A binder for this site on the ribonuclease VapC, from a Thermoleophilaceae bacterium, has to reconcile different kinds of chemistry in a small space. Acidic residues (E43, D101, D119) lie near basic ones (R120, R121, R124), alongside nonpolar and aromatic side chains on helices and loops. Covering the nonpolar surface displaces water profitably, but covering a charge is costly unless a partner is supplied.

The target sequence is: MISPDTSVLIAGFVPTHPFHSRAARRLAAVRRDGRLVAHTLAETYAVLTAPGGPYRAGPEAVVDYLEQFLGRPPAALSGSAYADHVRRLSRLALVGGAVYDALIALTATDAGATLVSLDRRAARSYRACGVEAELLN

The starting binder is a nanobody (VHH): QVQLVESGGGLVRPGGSLRLSCAASGSIDSIFAEGWYRQAPGKQRELVARILFDDTIEYADSVKGRFTISRDNAKNAVYLQMNSLKPEDTAVYYCNAWTLGGGIQEYWGQGTQVTVSS

In silico complex, binder last:
């Protein structure tokens, strides 16, 4: 099963996105047999609705869009798994904002899902915590 | 936090070229949008060019075909190649970035002056 990161969800939301059709096809698979990471759900909402940002989408439209992918409950770490992963990040010297990408990747792995991404910069963070994402081209 | 440092501004004749550079440092892995704005004296700050984390690019209509934005992810740098410069391009050019993770934040560089004059 697959889990899309924020980059894929944004591409699916924006019809004029260069990768829209490819993202929409992969998101169709997510609707049938996929799962969102809980943090990715919040992050996608924040990016799409940000005042002054590149998208400035309406909150209700973003929620209606995201609801399509919630056939399974979003994957989240248990409190103990969360704490264990943060401890691991310190040993890997993953600091600052890289923490959030690492937690997304580890949550997807714990749920048995393969991450799909358009974001090469985020993929470096995923790889730093031992997770290989599928990059859409 | 993210720090943005511009370079490459200067004085150039009409029809000339300049290349602006913006070096990003700090918590840069969370950048999802970066680009260039400009502000001429007495004018509002306006978007010039923006590149998103998925390589989607936007240009202001006034610079399309003359300016090219690019990114070097290995150097964490963003460039603005400005060709066929006009007096109307005279402005302070600012690097801008947006980050995510623990919240949405916007950052600005200090600006670099571009002057197009005979």
């Amino acid at each position: 099963m697959i889990s899309p990161d924020t980059s894929v969800l944004i591409a699916g939301f924006v019809p004029t996105h260069p990768f829209h059709s490819r993202a929409a096809r992969r998101l169709a698979a997510v609707r049938r047999d996929g799962r969102l990471v809980a943090h990715t759900l919040a992050e996608t909402y924040a990016v799409l609705t940000a005042p002054g940002g590149p998208y400035r989408a309406g909150p209700e439209a973003v929620v209606d869009y995201l609801e399509q992918f919630l056939g399974r409950p979003p994957a989240a770490l248990s409190g103990s798994a969360y704490a264990d992963h943060v401890r691991r990040l310190s040993r890997l010297a993953l600091v600052g904002g890289a923490v959030y990408d690492a937690l997304i990747a580890l949550t997807a792995t714990d749920a048995g899902a393969t991450l799909v991404s358009l974001d090469r910069r985020a993929a470096r963070s995923y790889r730093a915590c031992g997770v290989e994402a599928e990059l859409l081209n | 936090q993210v720090q943005l440092v511009e370079s490459g501004g200067g004085l150039v004749r009409p029809g000339g070229s300049l290349r602006l550079s913006c070096a990003a440092s700090g918590s840069i892995d969370s950048i999802f949008a970066e680009g260039w704005y400009r502000q001429a004296p007495g004018k509002q700050r306006e978007l010039v060019a923006r590149i998103l984390f998925d390589d989607t690019i936007e240009y202001a209509d006034s610079v399309k075909g003359r300016f090219t934005i690019s990114r070097d992810n290995a150097k964490n740098a963003v460039y603005l190649q400005m060709n066929s410069l006009k007096p109307e391009d005279t402005a302070v050019y600012y690097c801008n970035a947006w980050t995510l993770g623990g919240g949405i934040q916007e950052y600005w560089g200090q600006g670099t002056q571009v002057t197009v004059s005979s």

Residues are numbered sequentially along each chain, without an antibody numbering scheme. All structures and changes in binding described here come from computation, and none has been measured. Each mutant is built on the best design so far, called the reference, and compared with it.

I28V, in the binder's CDR1, scores above the starting design and becomes the reference. Isoleucine only grazes target R121, and the smaller valine grazes R121 and R124. Binder D29 now rests against R121, while binder N73 loses its hydrogen bond to that arginine. These small rearrangements offer no clear reason for the gain.

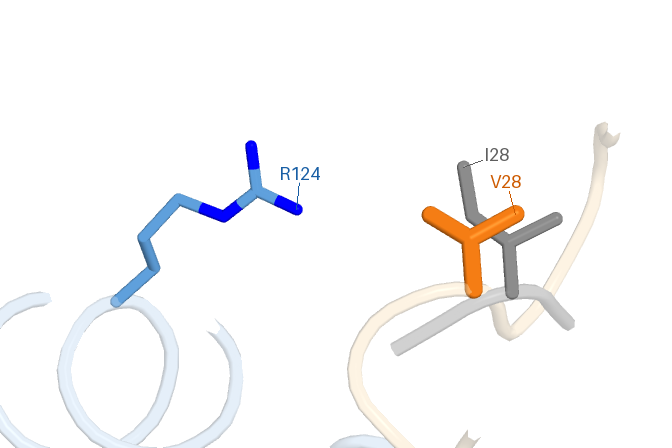
I28V is shown near target R124, with the old side chain gray, the new one orange and target residues blue. Throughout, dashed lines are the polar contacts of just the one model drawn; some don't hold up in repeat predictions, and the text doesn't count them.

D54H, in CDR2, is expected to hurt and is set aside. Aspartate lies against target H17 and hydrogen-bonds to it. Histidine instead meets target F19 and L118 and bonds to the L118 backbone. Elsewhere, binder T56 gains contact with target P18, but binder D29 loses a hydrogen bond to target S125 and binder L100 leaves target V47. Accommodating the ring may disturb the wider fit.

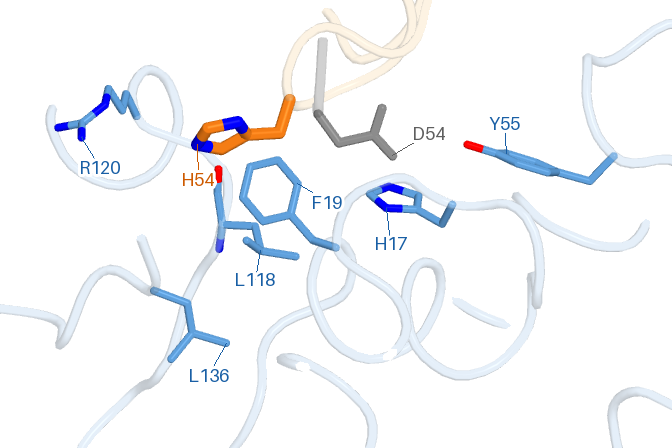
D54H is shown with target H17, F19 and L118.

The calculation strongly disfavors R50S, also in CDR2. Arginine lies against target P54, whereas serine makes no lasting contact. The change removes a like charge from the vicinity of target R56, but the long side chain's reach to the proline seems to matter more. Arginine stays.

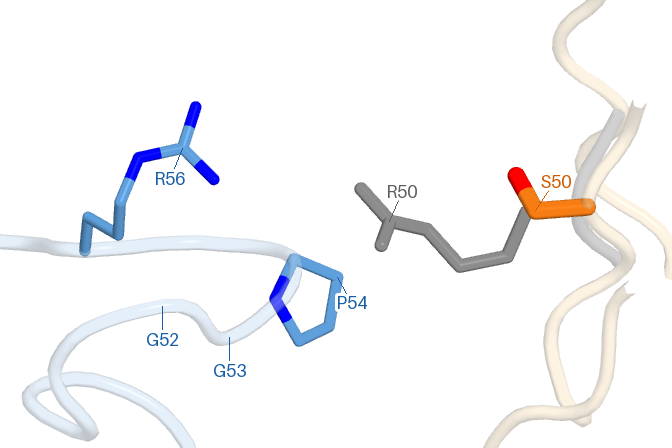
R50S is shown beside target G52, G53, P54 and R56.

The double mutant F53V with L100H, spanning CDR2 and CDR3, scores below the reference. Phenylalanine covers target S7, I10 and D119, of which valine retains only D119. At binder position 100, leucine touches target E43 and V47, while histidine hydrogen-bonds to E43 and gives up V47. Lost nonpolar contact is a plausible cost, but neither change can be blamed individually, and neither is kept.

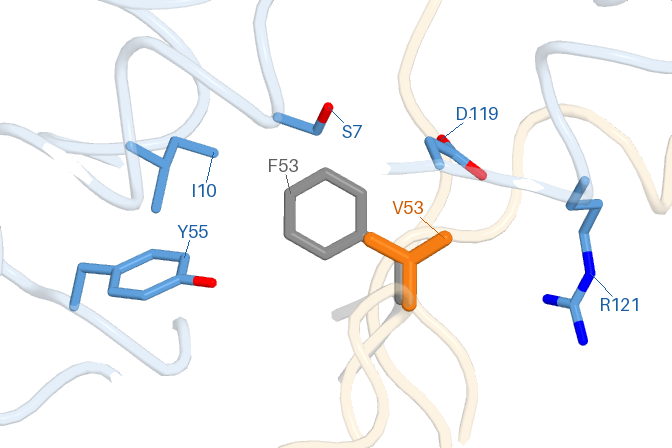
F53V is shown with target S7, I10 and D119.

G102V, in CDR3, is predicted to bind more weakly and is dropped. Glycine hardly reaches target Y100, and valine sits against it. The added contact does not explain the loss, although a branched side chain might restrict the loop's backbone.

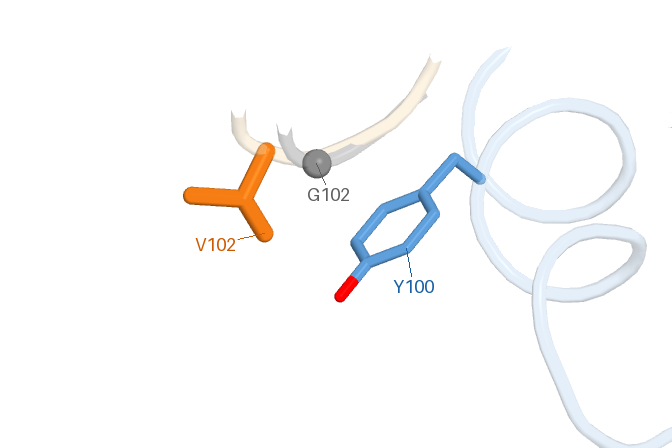
G102V is shown next to target Y100.

F53I is computed to be favorable and is carried forward. Isoleucine keeps the ring's contacts with target S7 and D119 but lets go of I10. Binder T56 settles against target P18 and framework R71 against target R121, while binder D29 loses its hydrogen bond to target S125. A more compact nonpolar group may allow neighboring residues to seat better.

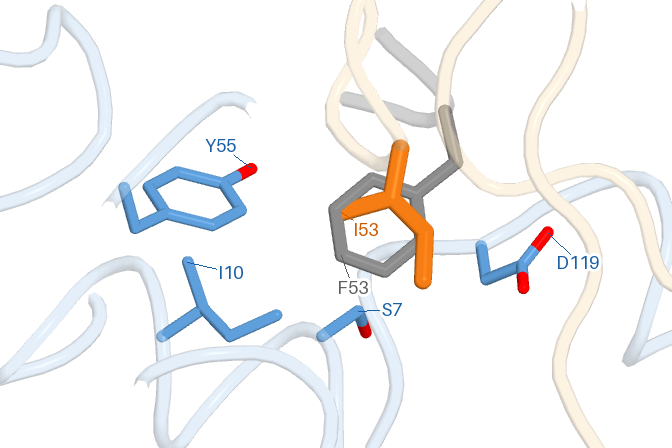
F53I is shown among target S7, I10, Y55 and D119.

G101Y, in CDR3, scores far below the reference, so glycine remains. Its backbone hydrogen-bonds to target H39 and E43. Tyrosine instead bonds to target E43 and D101 and leans on target G97 and Y100. Meanwhile, binder D29 loses its salt bridge with target R124, and binder I31 and R71 leave target R121. The bulky ring probably makes its local contacts by pushing other parts of the binder out of place.

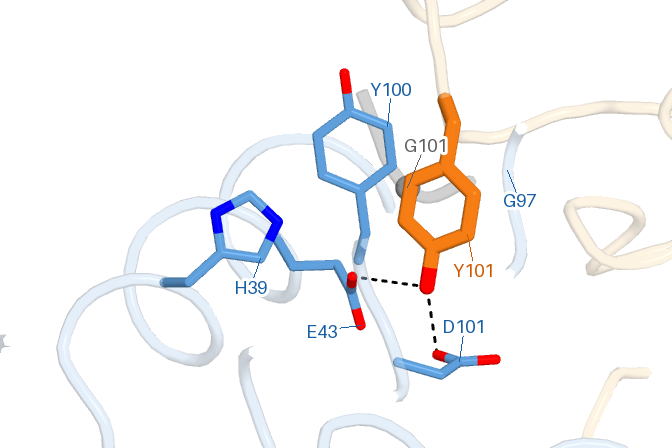
G101Y is shown with target H39, E43, G97, Y100 and D101.

D54N is expected to hurt considerably and is not retained. In this reference, aspartate rests on target F19 and L118. Asparagine keeps those contacts, adds packing on target H17, and hydrogen-bonds to H17 and the backbone of target S7. The richer contacts leave the result unexplained. The two side chains are nearly the same size, so charge or hydrogen-bond geometry may be involved.

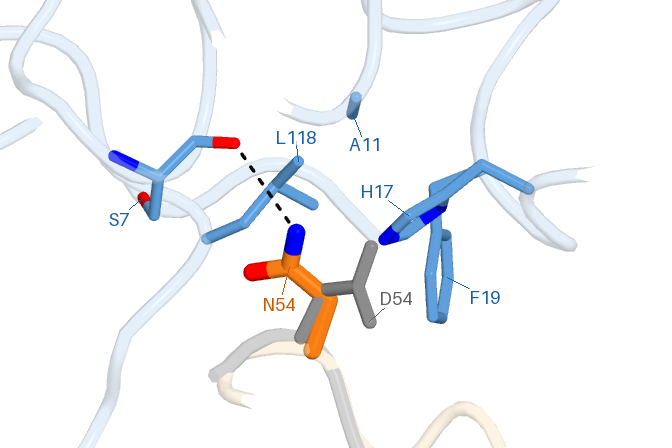
D54N is shown with target S7, H17, F19 and L118.

With L100R, the binder is predicted to bind much more tightly, and this mutant becomes the reference. Leucine touches target E43 and V47 but cannot compensate a charge. Arginine gives up V47, stays against E43, and forms salt bridges with target E43, D101 and D119. Binder I31 also gains a backbone hydrogen bond to target R121, and binder F32 reaches target Y55. The likely basis is a long, positive side chain that reaches into the cluster of carboxylates and offsets their charge.

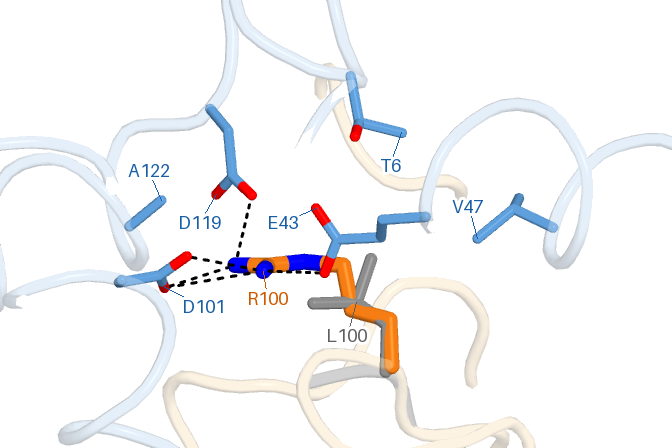
L100R is shown with target E43, V47, D101 and D119.

T56A, in CDR2, scores level with the reference, which stands. Threonine contacts target P18 and F19, and alanine keeps only P18. Target R124 gains packing from binder D29 and a hydrogen bond from framework N76. Either these effects balance, or the extra atoms of threonine contribute little.

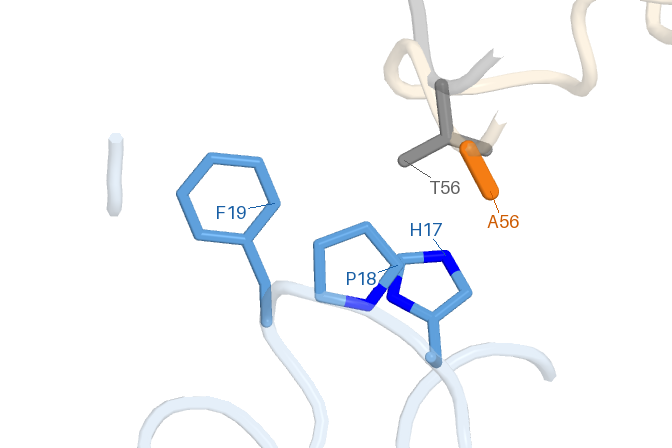
T56A is shown beside target H17, P18 and F19.

G102D is computed to be roughly neutral and is not adopted. Like valine earlier, aspartate lies against target Y100, which glycine only brushes. The position can evidently hold a side chain in this background, but neither substitution shows any predicted benefit from touching the tyrosine.

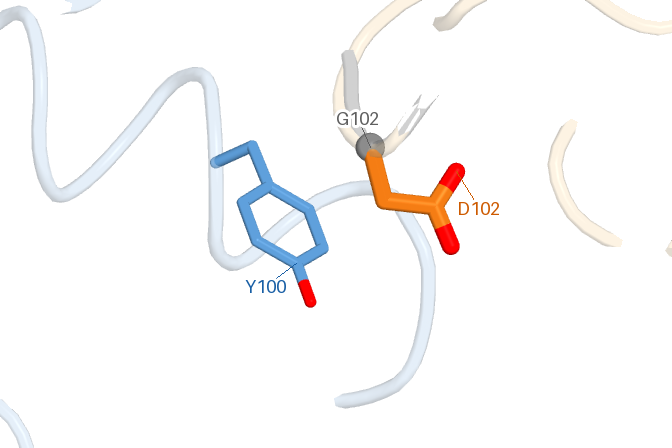
G102D is shown next to target Y100.

R100I is strongly disfavored by the calculation, and arginine is retained. Isoleucine touches target E43 and V47, as leucine did, and forfeits the salt bridges with target E43, D101 and D119. The backbone hydrogen bonds from binder I31 to target R121 and from binder G101 to target E43 also disappear, as does the contact of binder F32 with target Y55. This reversal supports the inference that charge pairing here steadies the surrounding interface.

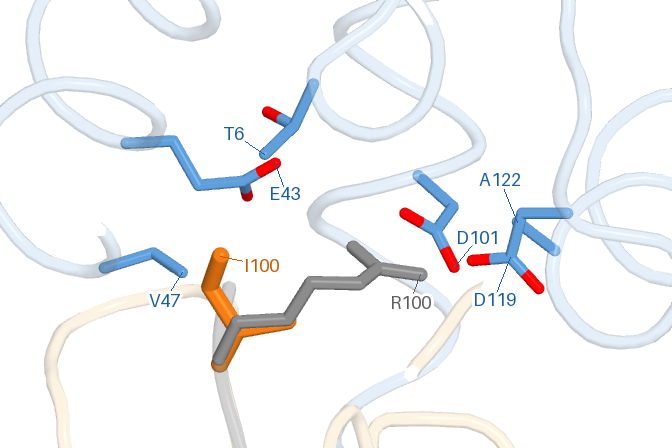
R100I is shown with target E43, V47, D101 and D119.

For D29S, in CDR1, the calculation finds little difference, and the reference is unchanged. Aspartate lies along target R121 and forms a salt bridge with target R124. Serine merely skims target A98, D101, R121 and S125. The ion pair thus appears dispensable, perhaps because water can satisfy these charges about as well.

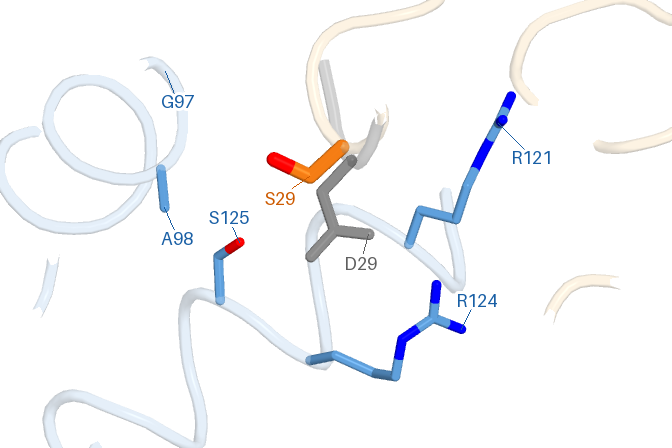
D29S is shown near target A98, R121, R124 and S125.

R50V is computed to be highly unfavorable and is discarded. Arginine rests on target P54, but the mutant cannot be placed on the target with any confidence, so its contacts are unknown. Taken with serine, the result suggests that a short side chain, polar or nonpolar, cannot stand in for arginine here.

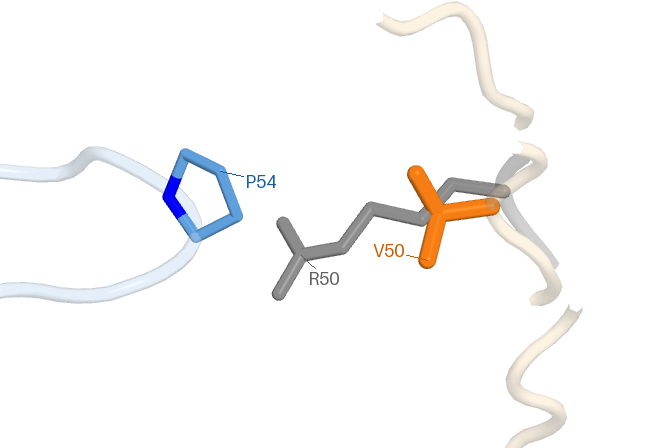
R50V, laid onto the earlier design's pose, is shown near target P54.

D54G together with T56A scores above the reference, and both changes are kept. Aspartate hydrogen-bonds to target H17 and lies against H17 and F19, whereas glycine only lightly touches these and target L118. Alanine trades threonine's contact with F19 for one with H17, keeping target P18. Binder I53 now reaches target I10 and makes a backbone hydrogen bond to H17, and binder N76 bonds to target R124.

Since T56A alone is neutral, the gain probably depends on glycine, although D54G is not tested separately. Removing the side chain may let CDR2 settle closer, in keeping with the poor showing of histidine and asparagine.

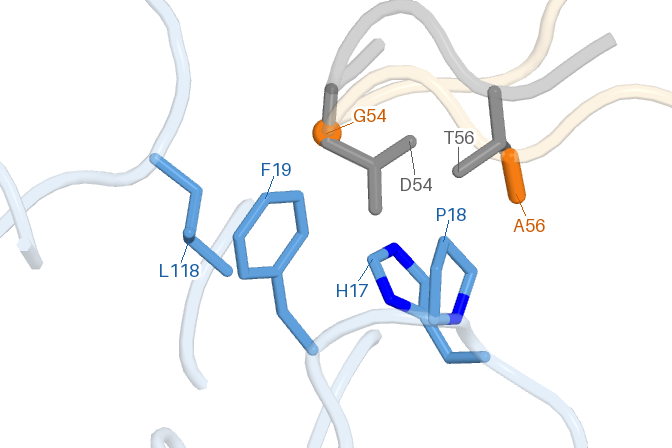
D54G and T56A are shown with target H17, P18, F19 and L118.

The best design overall carries I28V, F53I, D54G, T56A and L100R. It scores far above the start, and its interface is modelled with confidence.

Its sequence is: QVQLVESGGGLVRPGGSLRLSCAASGSVDSIFAEGWYRQAPGKQRELVARILIGDAIEYADSVKGRFTISRDNAKNAVYLQMNSLKPEDTAVYYCNAWTRGGGIQEYWGQGTQVTVSS

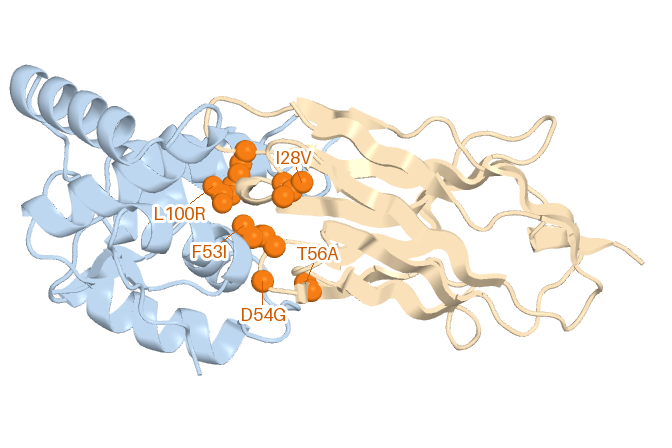
The final complex is shown with the target pale blue, the binder pale orange and side chains that differ from the start as orange spheres.

The predictions favor, above all, arginine at binder position 100 to meet target E43, D101 and D119, and arginine at binder position 50 to reach target P54. They prefer glycine to tyrosine at binder 101, where the backbone bonds to target H39 and E43. In CDR2 they favor isoleucine at 53, against target S7, I10 and D119, and glycine at 54 paired with alanine at 56, beside the target loop from H17 to F19. Valine is preferred to isoleucine at binder 28, for unclear reasons.

Around these positions, binder F32, L52, W98 and I104 cover the target surface from A46 to Y55, and binder E34 pairs with target R121, although no mutant tests their importance. The choices to avoid, by these calculations, are short side chains at binder 50, aliphatic ones at 100, bulk at 101, histidine or asparagine at 54, and valine at 102. An added contact is expected to help only when the rest of the interface can accommodate it.